Biochemist: The target is the putative catalytic core domain-containing MazG NTP pyrophosphohydrolase from Clostridium bornimense: MDNKELVEVVDKAIEYCDKLEKAISNGAELFRSDKIADGSKLLLEILDAIQWVIDVAAGTKDLQTSKVDIEDVNEKLKLAIEAFENSDYNLLGDVLEYEVLEGTSNIKTSLQTVKKNK

The starting nanobody, numbered sequentially along its chain, is: QVQLQESGGGLVQPGGSLRLSCAASGLTVSSYNMGWFRQAPGKEREFVAMIFRSSLFTDYADSVKGRFTISRDNGKNTVYLQMDSLKPEDTAVYYCAAGENTYSATTNPSYYSSWGQGTQVTVSS

Modelled complex:
Amino acid sequence: MDNKELVEVVDKAIEYCDKLEKAISNGAELFRSDKIADGSKLLLEILDAIQWVIDVAAGTKDLQTSKVDIEDVNEKLKLAIEAFENSDYNLLGDVLEYEVLEGTSNIKTSLQTVKKNK
Amino acid sequence: QVQLQESGGGLVQPGGSLRLSCAASGLTVSSYNMGWFRQAPGKEREFVAMIFRSSLFTDYADSVKGRFTISRDNGKNTVYLQMDSLKPEDTAVYYCAAGENTYSATTNPSYYSSWGQGTQVTVSS
Repeated sequence: MDNKELVEVVDKAIEYCDKLEKAISNGAELFRSDKIADGSKLLLEILDAIQWVIDVAAGTKDLQTSKVDIEDVNEKLKLAIEAFENSDYNLLGDVLEYEVLEGTSNIKTSLQTVKKNK
Repeated sequence: QVQLQESGGGLVQPGGSLRLSCAASGLTVSSYNMGWFRQAPGKEREFVAMIFRSSLFTDYADSVKGRFTISRDNGKNTVYLQMDSLKPEDTAVYYCAAGENTYSATTNPSYYSSWGQGTQVTVSS
């Protein structure tokens, strides 16, 4: 992928981060409200979507002036997956709202620093 | 063997509606980025719409925003394109495509590995 194409993908990823943040907040609400079936369906969509924006951030890291910490984001996702596997849905709601949402916001911030001249 | 089969094309008057279907076999539509592209005579194949593997993300060409809607029915392993307020410039062969869920430019046809045979849409008075 050439540099122009990567920048275009970055702009899309920034837009998608906004949608992803809303979905994460909705997921946290669902799990805290004991709506586990709906929350679980949304969580699967979130995990797949967040992986795509993580991949964009990883592939464009050299262009970012404030570089994303991918390992930190992956650790936050691990906390959510562990809470889900343990059926700790109150913890999962907290992890989504305070860890995964922050990780998504950090990805968006780093993508917004991608150099777009040249 | 992957097969994508489009249907639902035809002749329609300006302002009319059509719904295209893309039935898949040999792949699961919920595991791929699914897209619609179109090609008019003498033109390059152009992006129309796509739905990501995650249904949280959809995208549309500017020329069809607000008029076309992509959707997916996982139970029927089928992707749809609802086309409303059709215009003569929408006349083209419409292709369904499947691509891996990579971070590449998903509006670029070169990132889709499986393609249907196409269905003709003609918008004419």

Structural biologist: All the structures and outcomes here are computed, not measured.

Biochemist: Tell me plainly whether p.Phe57Lys, in the nanobody's CDR2, helps or harms binding.

Structural biologist: It's predicted to harm it badly. Phe57 rests against the target's Tyr16, Ala49, Trp52 and Val53, whereas the lysine variant has no reliable pose. That hydrophobic patch probably cannot accommodate a charge.

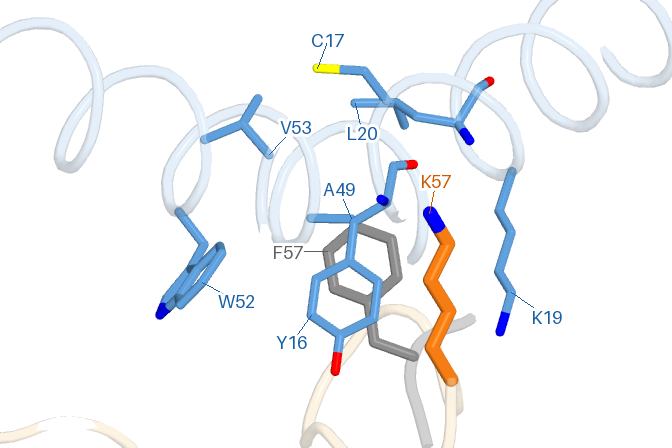
The p.Phe57Lys variant is overlaid on the earlier pose, with the old side chain gray, the new one orange, and target residues including Tyr16 and Trp52 blue. In every panel, a dashed line is a polar contact in that particular model; the text counts only contacts that most of the models share.

Biochemist: What's the likely effect of p.Leu56Tyr, next door?

Structural biologist: Likely a large loss in binding. Leu56 sits among the target's Ala23, Glu45, Ile46 and Ala49. Tyrosine trades Ile46 and Ala49 for target Leu42 and a backbone hydrogen bond to Glu45. The pose shifts, and binder Ser54 loses its hydrogen bonds to Glu45, suggesting that the ring doesn't fit.

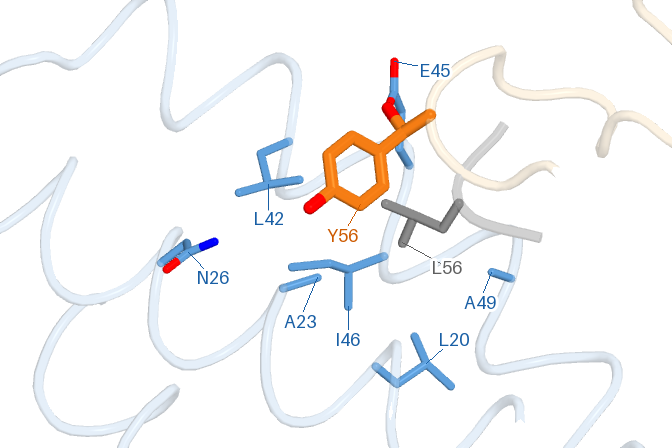
The p.Leu56Tyr edit is shown with target Ala23, Leu42, Glu45 and Ile46.

Biochemist: Is p.Leu56Ala expected to enhance or reduce affinity?

Structural biologist: It's expected to reduce it sharply. No convincing complex emerges. A methyl group is probably too short to fill the space leucine occupies between target Ala23 and Ile46.

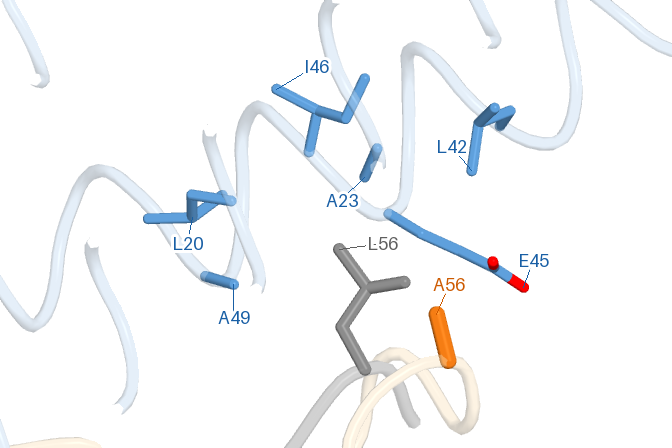
The p.Leu56Ala edit is shown with target Ala23, Ile46 and Ala49.

Biochemist: What happens to binding if we go with p.Phe57Pro?

Structural biologist: Predicted binding gets much weaker, and the nanobody's placement becomes uncertain. Proline removes the ring that lay against target Tyr16 and Trp52 and also constrains the backbone; either could be responsible.

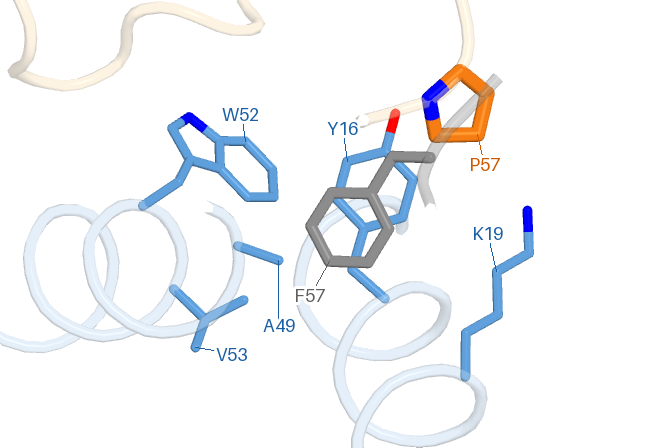
The p.Phe57Pro edit appears beside target Tyr16, Trp52 and Val53.

Biochemist: Does p.Ser55Pro, also in CDR2, help or harm?

Structural biologist: It helps, according to the prediction. Ser55 made a backbone hydrogen bond to target Glu45, and proline packs against that residue instead. Binder Ser54 loses a hydrogen bond to Glu45, and binder Arg53 loses packing against target Asp48. The new packing, or a stiffer loop, may outweigh those losses. Pro55 is carried forward in the best design so far.

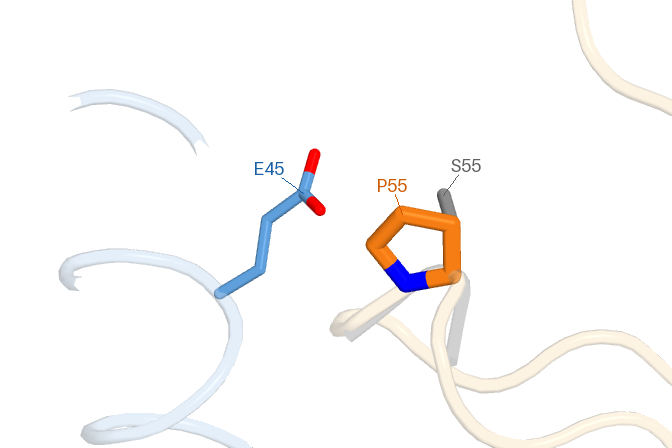
The p.Ser55Pro edit appears beside target Glu45.

Biochemist: What's the likely effect of p.Ser54Asp + p.Asp59Tyr + p.Ser104Asn on that design?

Structural biologist: Likely a large loss in binding, with no dependable pose. Ser54 hydrogen-bonded to target Glu45 and Asp48, Asp59 formed a salt bridge with target Lys12, and Ser104 in CDR3 only grazed the surface. Putting an acid beside two acids and removing a salt bridge both look costly, but this trial doesn't separate the edits.

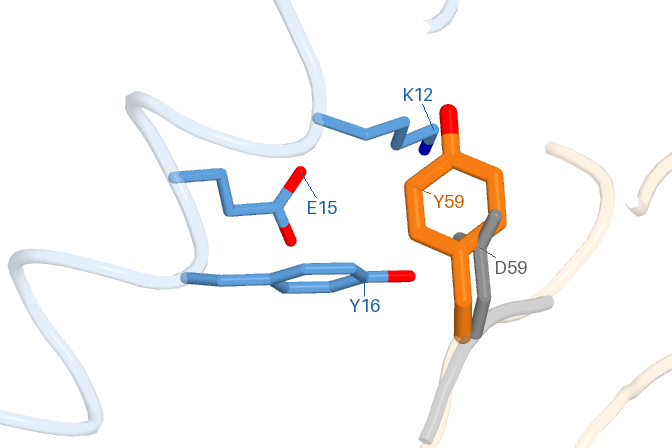
The p.Asp59Tyr edit is overlaid on the earlier pose near target Lys12, Glu15 and Tyr16.

Biochemist: Is p.Phe57Tyr expected to be affinity-enhancing or affinity-reducing?

Structural biologist: Expected to be strongly reducing. In the best design so far, Phe57 contacts target Tyr16, Leu20, Ala49, Trp52 and Val53. Adding just a hydroxyl leaves no trustworthy pose, perhaps because the patch tolerates neither the extra length nor the polarity.

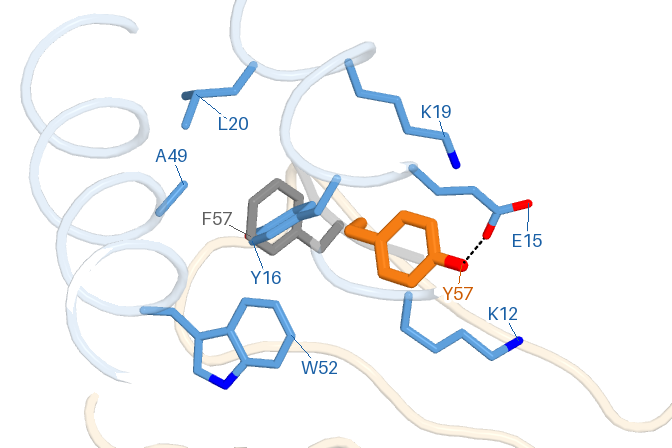
The p.Phe57Tyr edit is drawn with target Tyr16, Leu20 and Trp52.

Biochemist: What happens to binding with p.Ala105Pro, in CDR3?

Structural biologist: It improves in the model. Alanine packed only against target Glu5, while proline also reaches Met1 and Val9, and binder Tyr103 gains contact with Val9 too. The ring seems to cover the target's N-terminal region better and may steady the loop. Pro105 joins Pro55 in the best design so far.

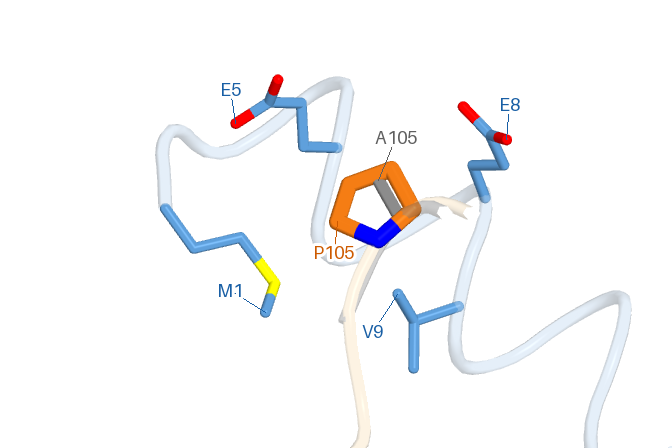
The p.Ala105Pro edit is drawn with target Met1, Glu5 and Val9.

Biochemist: Tell me whether p.Phe57Leu helps or harms.

Structural biologist: Neither, really; predicted binding is about the same. Leucine keeps target Tyr16 and Ala49 while giving up Leu20, Trp52 and Val53. Hydrophobic contact with the first two apparently suffices, without an aromatic ring. The best design so far keeps Phe57.

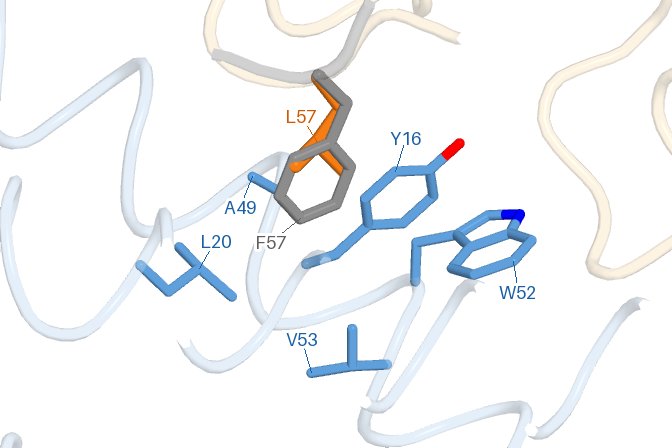
The p.Phe57Leu edit is shown with target Tyr16, Ala49 and Trp52.

Biochemist: What's the likely effect of p.Phe52Asn, in CDR2?

Structural biologist: Likely a large drop in binding. Phe52 lies against the target's Tyr16 and Trp52, whereas asparagine hardly reaches that tryptophan. Binder Leu56 also loses target Ala49, and binder Tyr103 loses target Trp52. A small polar side chain seems a poor partner for those aromatic rings.

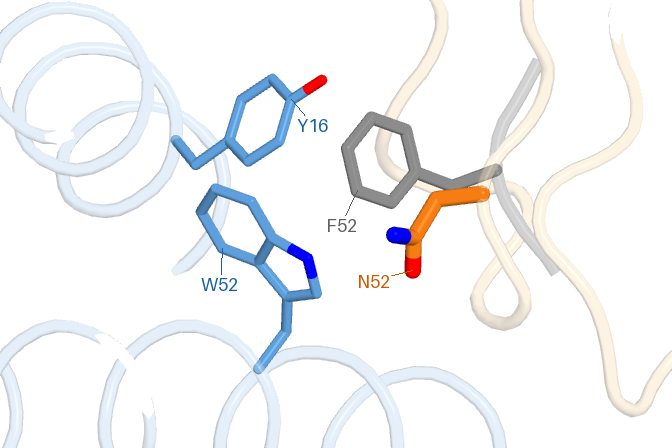
The p.Phe52Asn edit is shown with target Tyr16 and Trp52.

Biochemist: Should we expect p.Phe57Asp to enhance or reduce affinity?

Structural biologist: Expect a severe reduction. The variant has no credible docking position. Burying a carboxylate where phenylalanine met target Tyr16, Leu20 and Ala49 would probably be costly, much as with lysine's opposite charge.

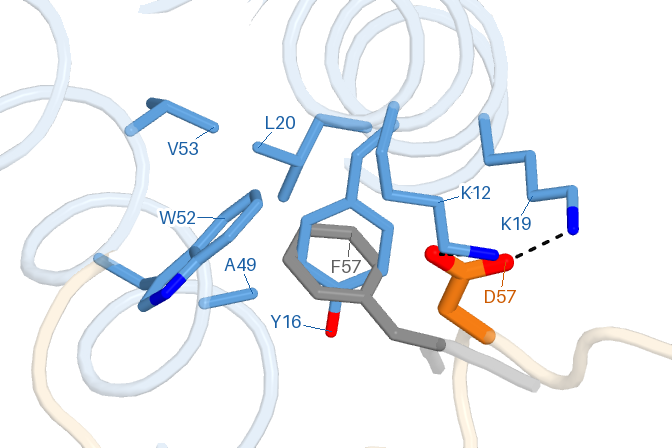
The p.Phe57Asp edit appears beside target Tyr16, Leu20 and Ala49.

Biochemist: What happens if we go with p.Ser31Arg + p.Phe52Leu + p.Pro105Ala?

Structural biologist: Modelled binding gets weaker. Position 31, in CDR1, makes no consistent contact either way. Leu52 keeps target Trp52 but loses Tyr16. Ala105 keeps target Glu5 but loses Met1 and Val9, although binder Tyr111 gains packing against Glu5. Undoing the helpful proline is a plausible cause, but the other edits may contribute.

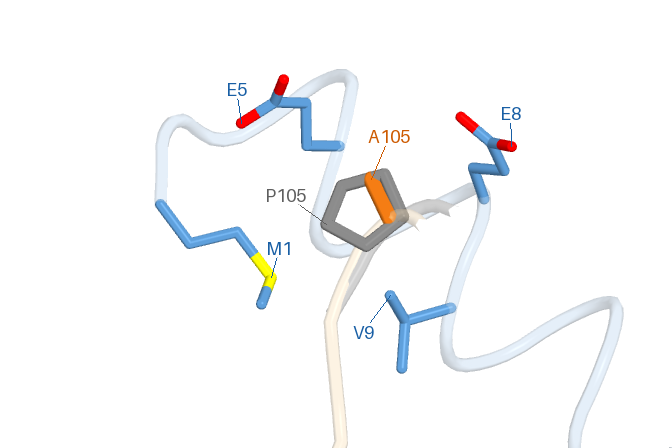
The p.Pro105Ala edit appears beside target Met1, Glu5 and Val9.

Biochemist: With both prolines in place, does p.Leu56Tyr help or harm?

Structural biologist: It's again predicted to harm binding greatly, this time leaving no settled pose. The prolines evidently don't rescue it, and the space by target Ala23, Ile46 and Ala49 probably remains too tight for tyrosine.

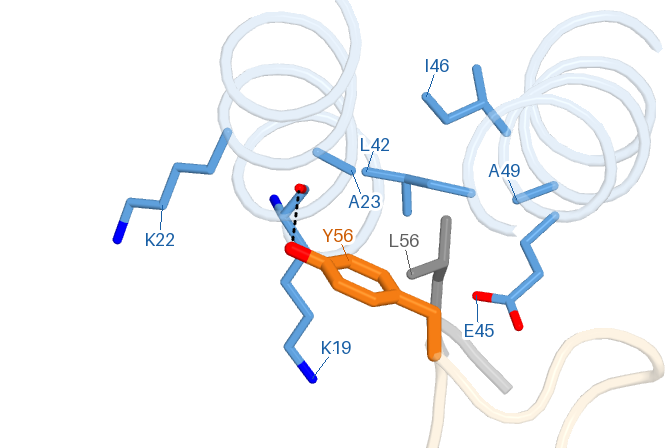
The p.Leu56Tyr edit is drawn with target Ala23, Ile46 and Ala49.

Biochemist: What's the likely effect of p.Phe52Leu + p.Phe57Leu + p.Thr58Trp?

Structural biologist: Likely a gain in binding. Here Leu52 holds both target Tyr16 and Trp52, and Leu57 holds Tyr16 and Ala49. Thr58 made a backbone hydrogen bond to target Lys19; Trp58 makes one to Tyr16 and packs against Lys19, whose long side chain can suit an indole ring. The tryptophan may supply the gain, or the smaller leucines may let the loop settle, but no trial isolates Trp58. All three enter the best design so far.

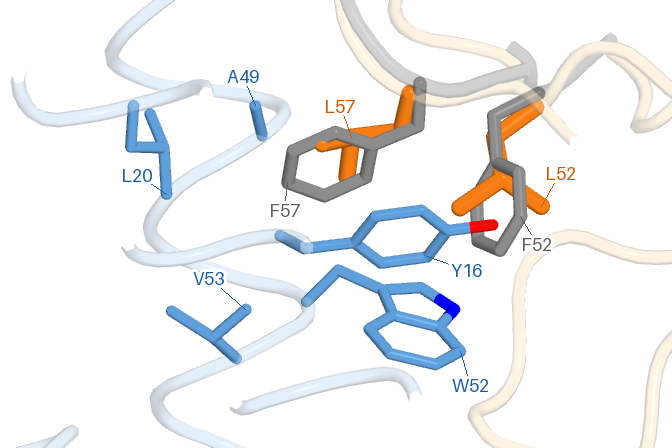
The p.Phe52Leu + p.Phe57Leu edits are drawn with target Tyr16, Ala49 and Trp52.

Biochemist: Is p.Leu57Phe + p.Thr107Gln + p.Tyr111Phe expected to enhance or reduce affinity?

Structural biologist: It's expected to reduce it. Phe57 regains target Leu20, Trp52 and Val53, but binder Leu52 loses its packing with target Tyr16, and Trp58's backbone bond moves back to Lys19. In CDR3, Gln107 loses threonine's hydrogen bond to target Glu8 and only brushes Lys12, while Phe111 replaces a hydrogen bond to target Glu5 with packing. Either the lost polar contacts or crowding in CDR2 could explain it.

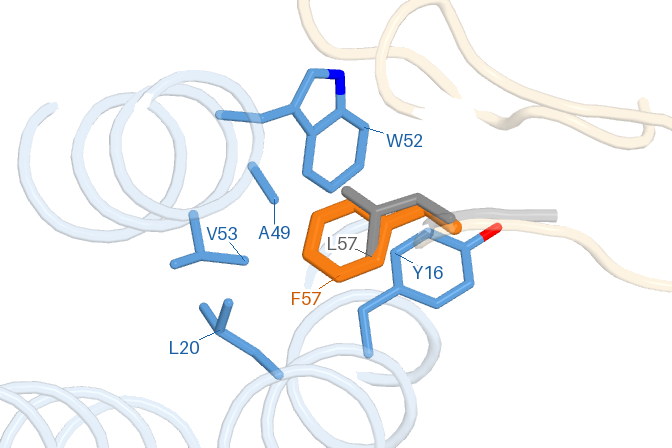
The p.Leu57Phe edit is shown with target Tyr16, Leu20 and Trp52.

Biochemist: What happens to binding with p.Leu56Val + p.Asp59Leu + p.Thr106Trp?

Structural biologist: It's predicted to get far weaker, with no well-defined complex. Leu56 was nestled among target Ala23, Leu42, Glu45, Ile46 and Ala49, and valine has less reach. Leu59 cannot form the salt bridge to target Lys12, and Trp106 adds bulk where threonine just skimmed target Trp52. Any of these might be responsible.

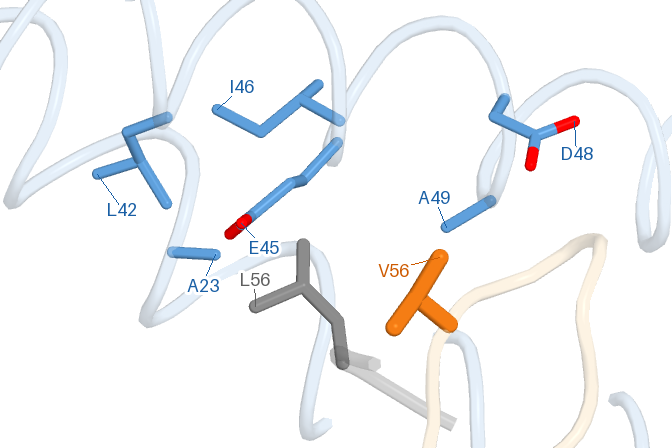
The p.Leu56Val edit is overlaid on the earlier pose near target Ala23, Leu42 and Ile46.

Biochemist: Tell me plainly whether p.Ser104Leu helps or harms.

Structural biologist: It harms computed binding. Serine lay at the fringe of target Met1, Val9 and Trp52, and leucine only grazes Val9. Binder Tyr103 loses Met1, yet binder Trp58 and Thr102 gain backbone hydrogen bonds to target Lys19 and Trp52, respectively. These mixed changes don't clearly explain the loss.

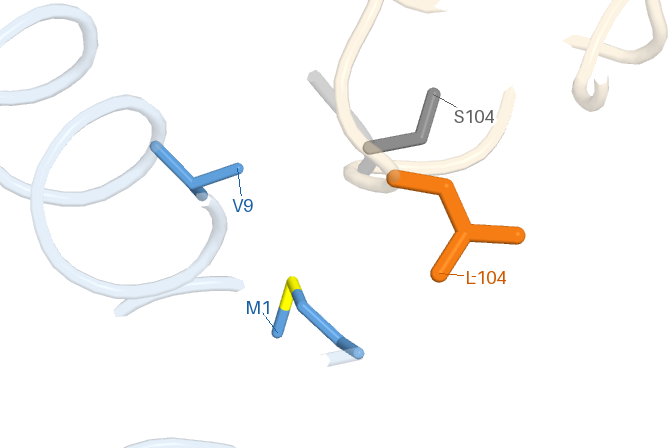
The p.Ser104Leu edit appears beside target Met1 and Val9.

Biochemist: Which design is best overall?

Structural biologist: The one carrying p.Phe52Leu + p.Ser55Pro + p.Phe57Leu + p.Thr58Trp + p.Ala105Pro. It has a confidently modelled interface and is predicted to bind far better than the starting nanobody: QVQLQESGGGLVQPGGSLRLSCAASGLTVSSYNMGWFRQAPGKEREFVAMILRSPLLWDYADSVKGRFTISRDNGKNTVYLQMDSLKPEDTAVYYCAAGENTYSPTTNPSYYSSWGQGTQVTVSS

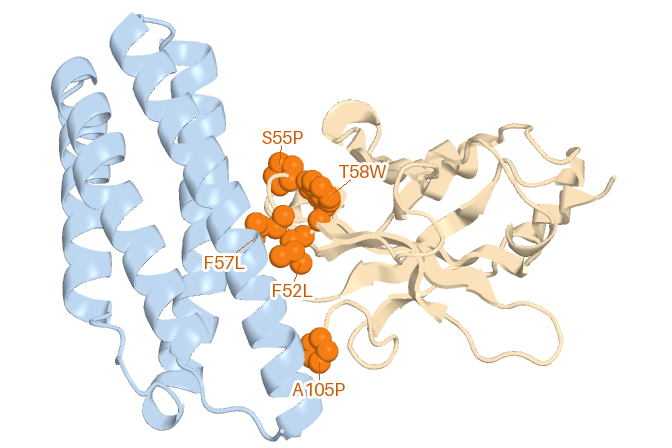
The final complex shows the target in pale blue and the binder in pale orange, with side chains that differ from the start as orange spheres.

Biochemist: So what does this target want from a binder?

Structural biologist: The predictions favor a closely fitted hydrophobic CDR2 against the target's helices. That means leucine at binder position 56, and leucine or phenylalanine at 52 and 57 beside target Tyr16, with the leucines plus Trp58 doing best. They also favor proline at 55, against target Glu45, and at 105, which joins binder Tyr103 in covering target Met1 and Val9.

Around that core, the favored design keeps salt bridges from Arg53 to target Asp48 and from Asp59 to target Lys12. It also has hydrogen bonds from Ser54 to target Glu45 and Asp48, from Thr107 to target Glu8, and from Asn108 and Tyr111 to target Glu5, though none of these binder residues is edited alone.

The predictions argue against charge, tyrosine or proline at binder position 57, alanine or tyrosine at 56, asparagine at 52 and leucine at 104.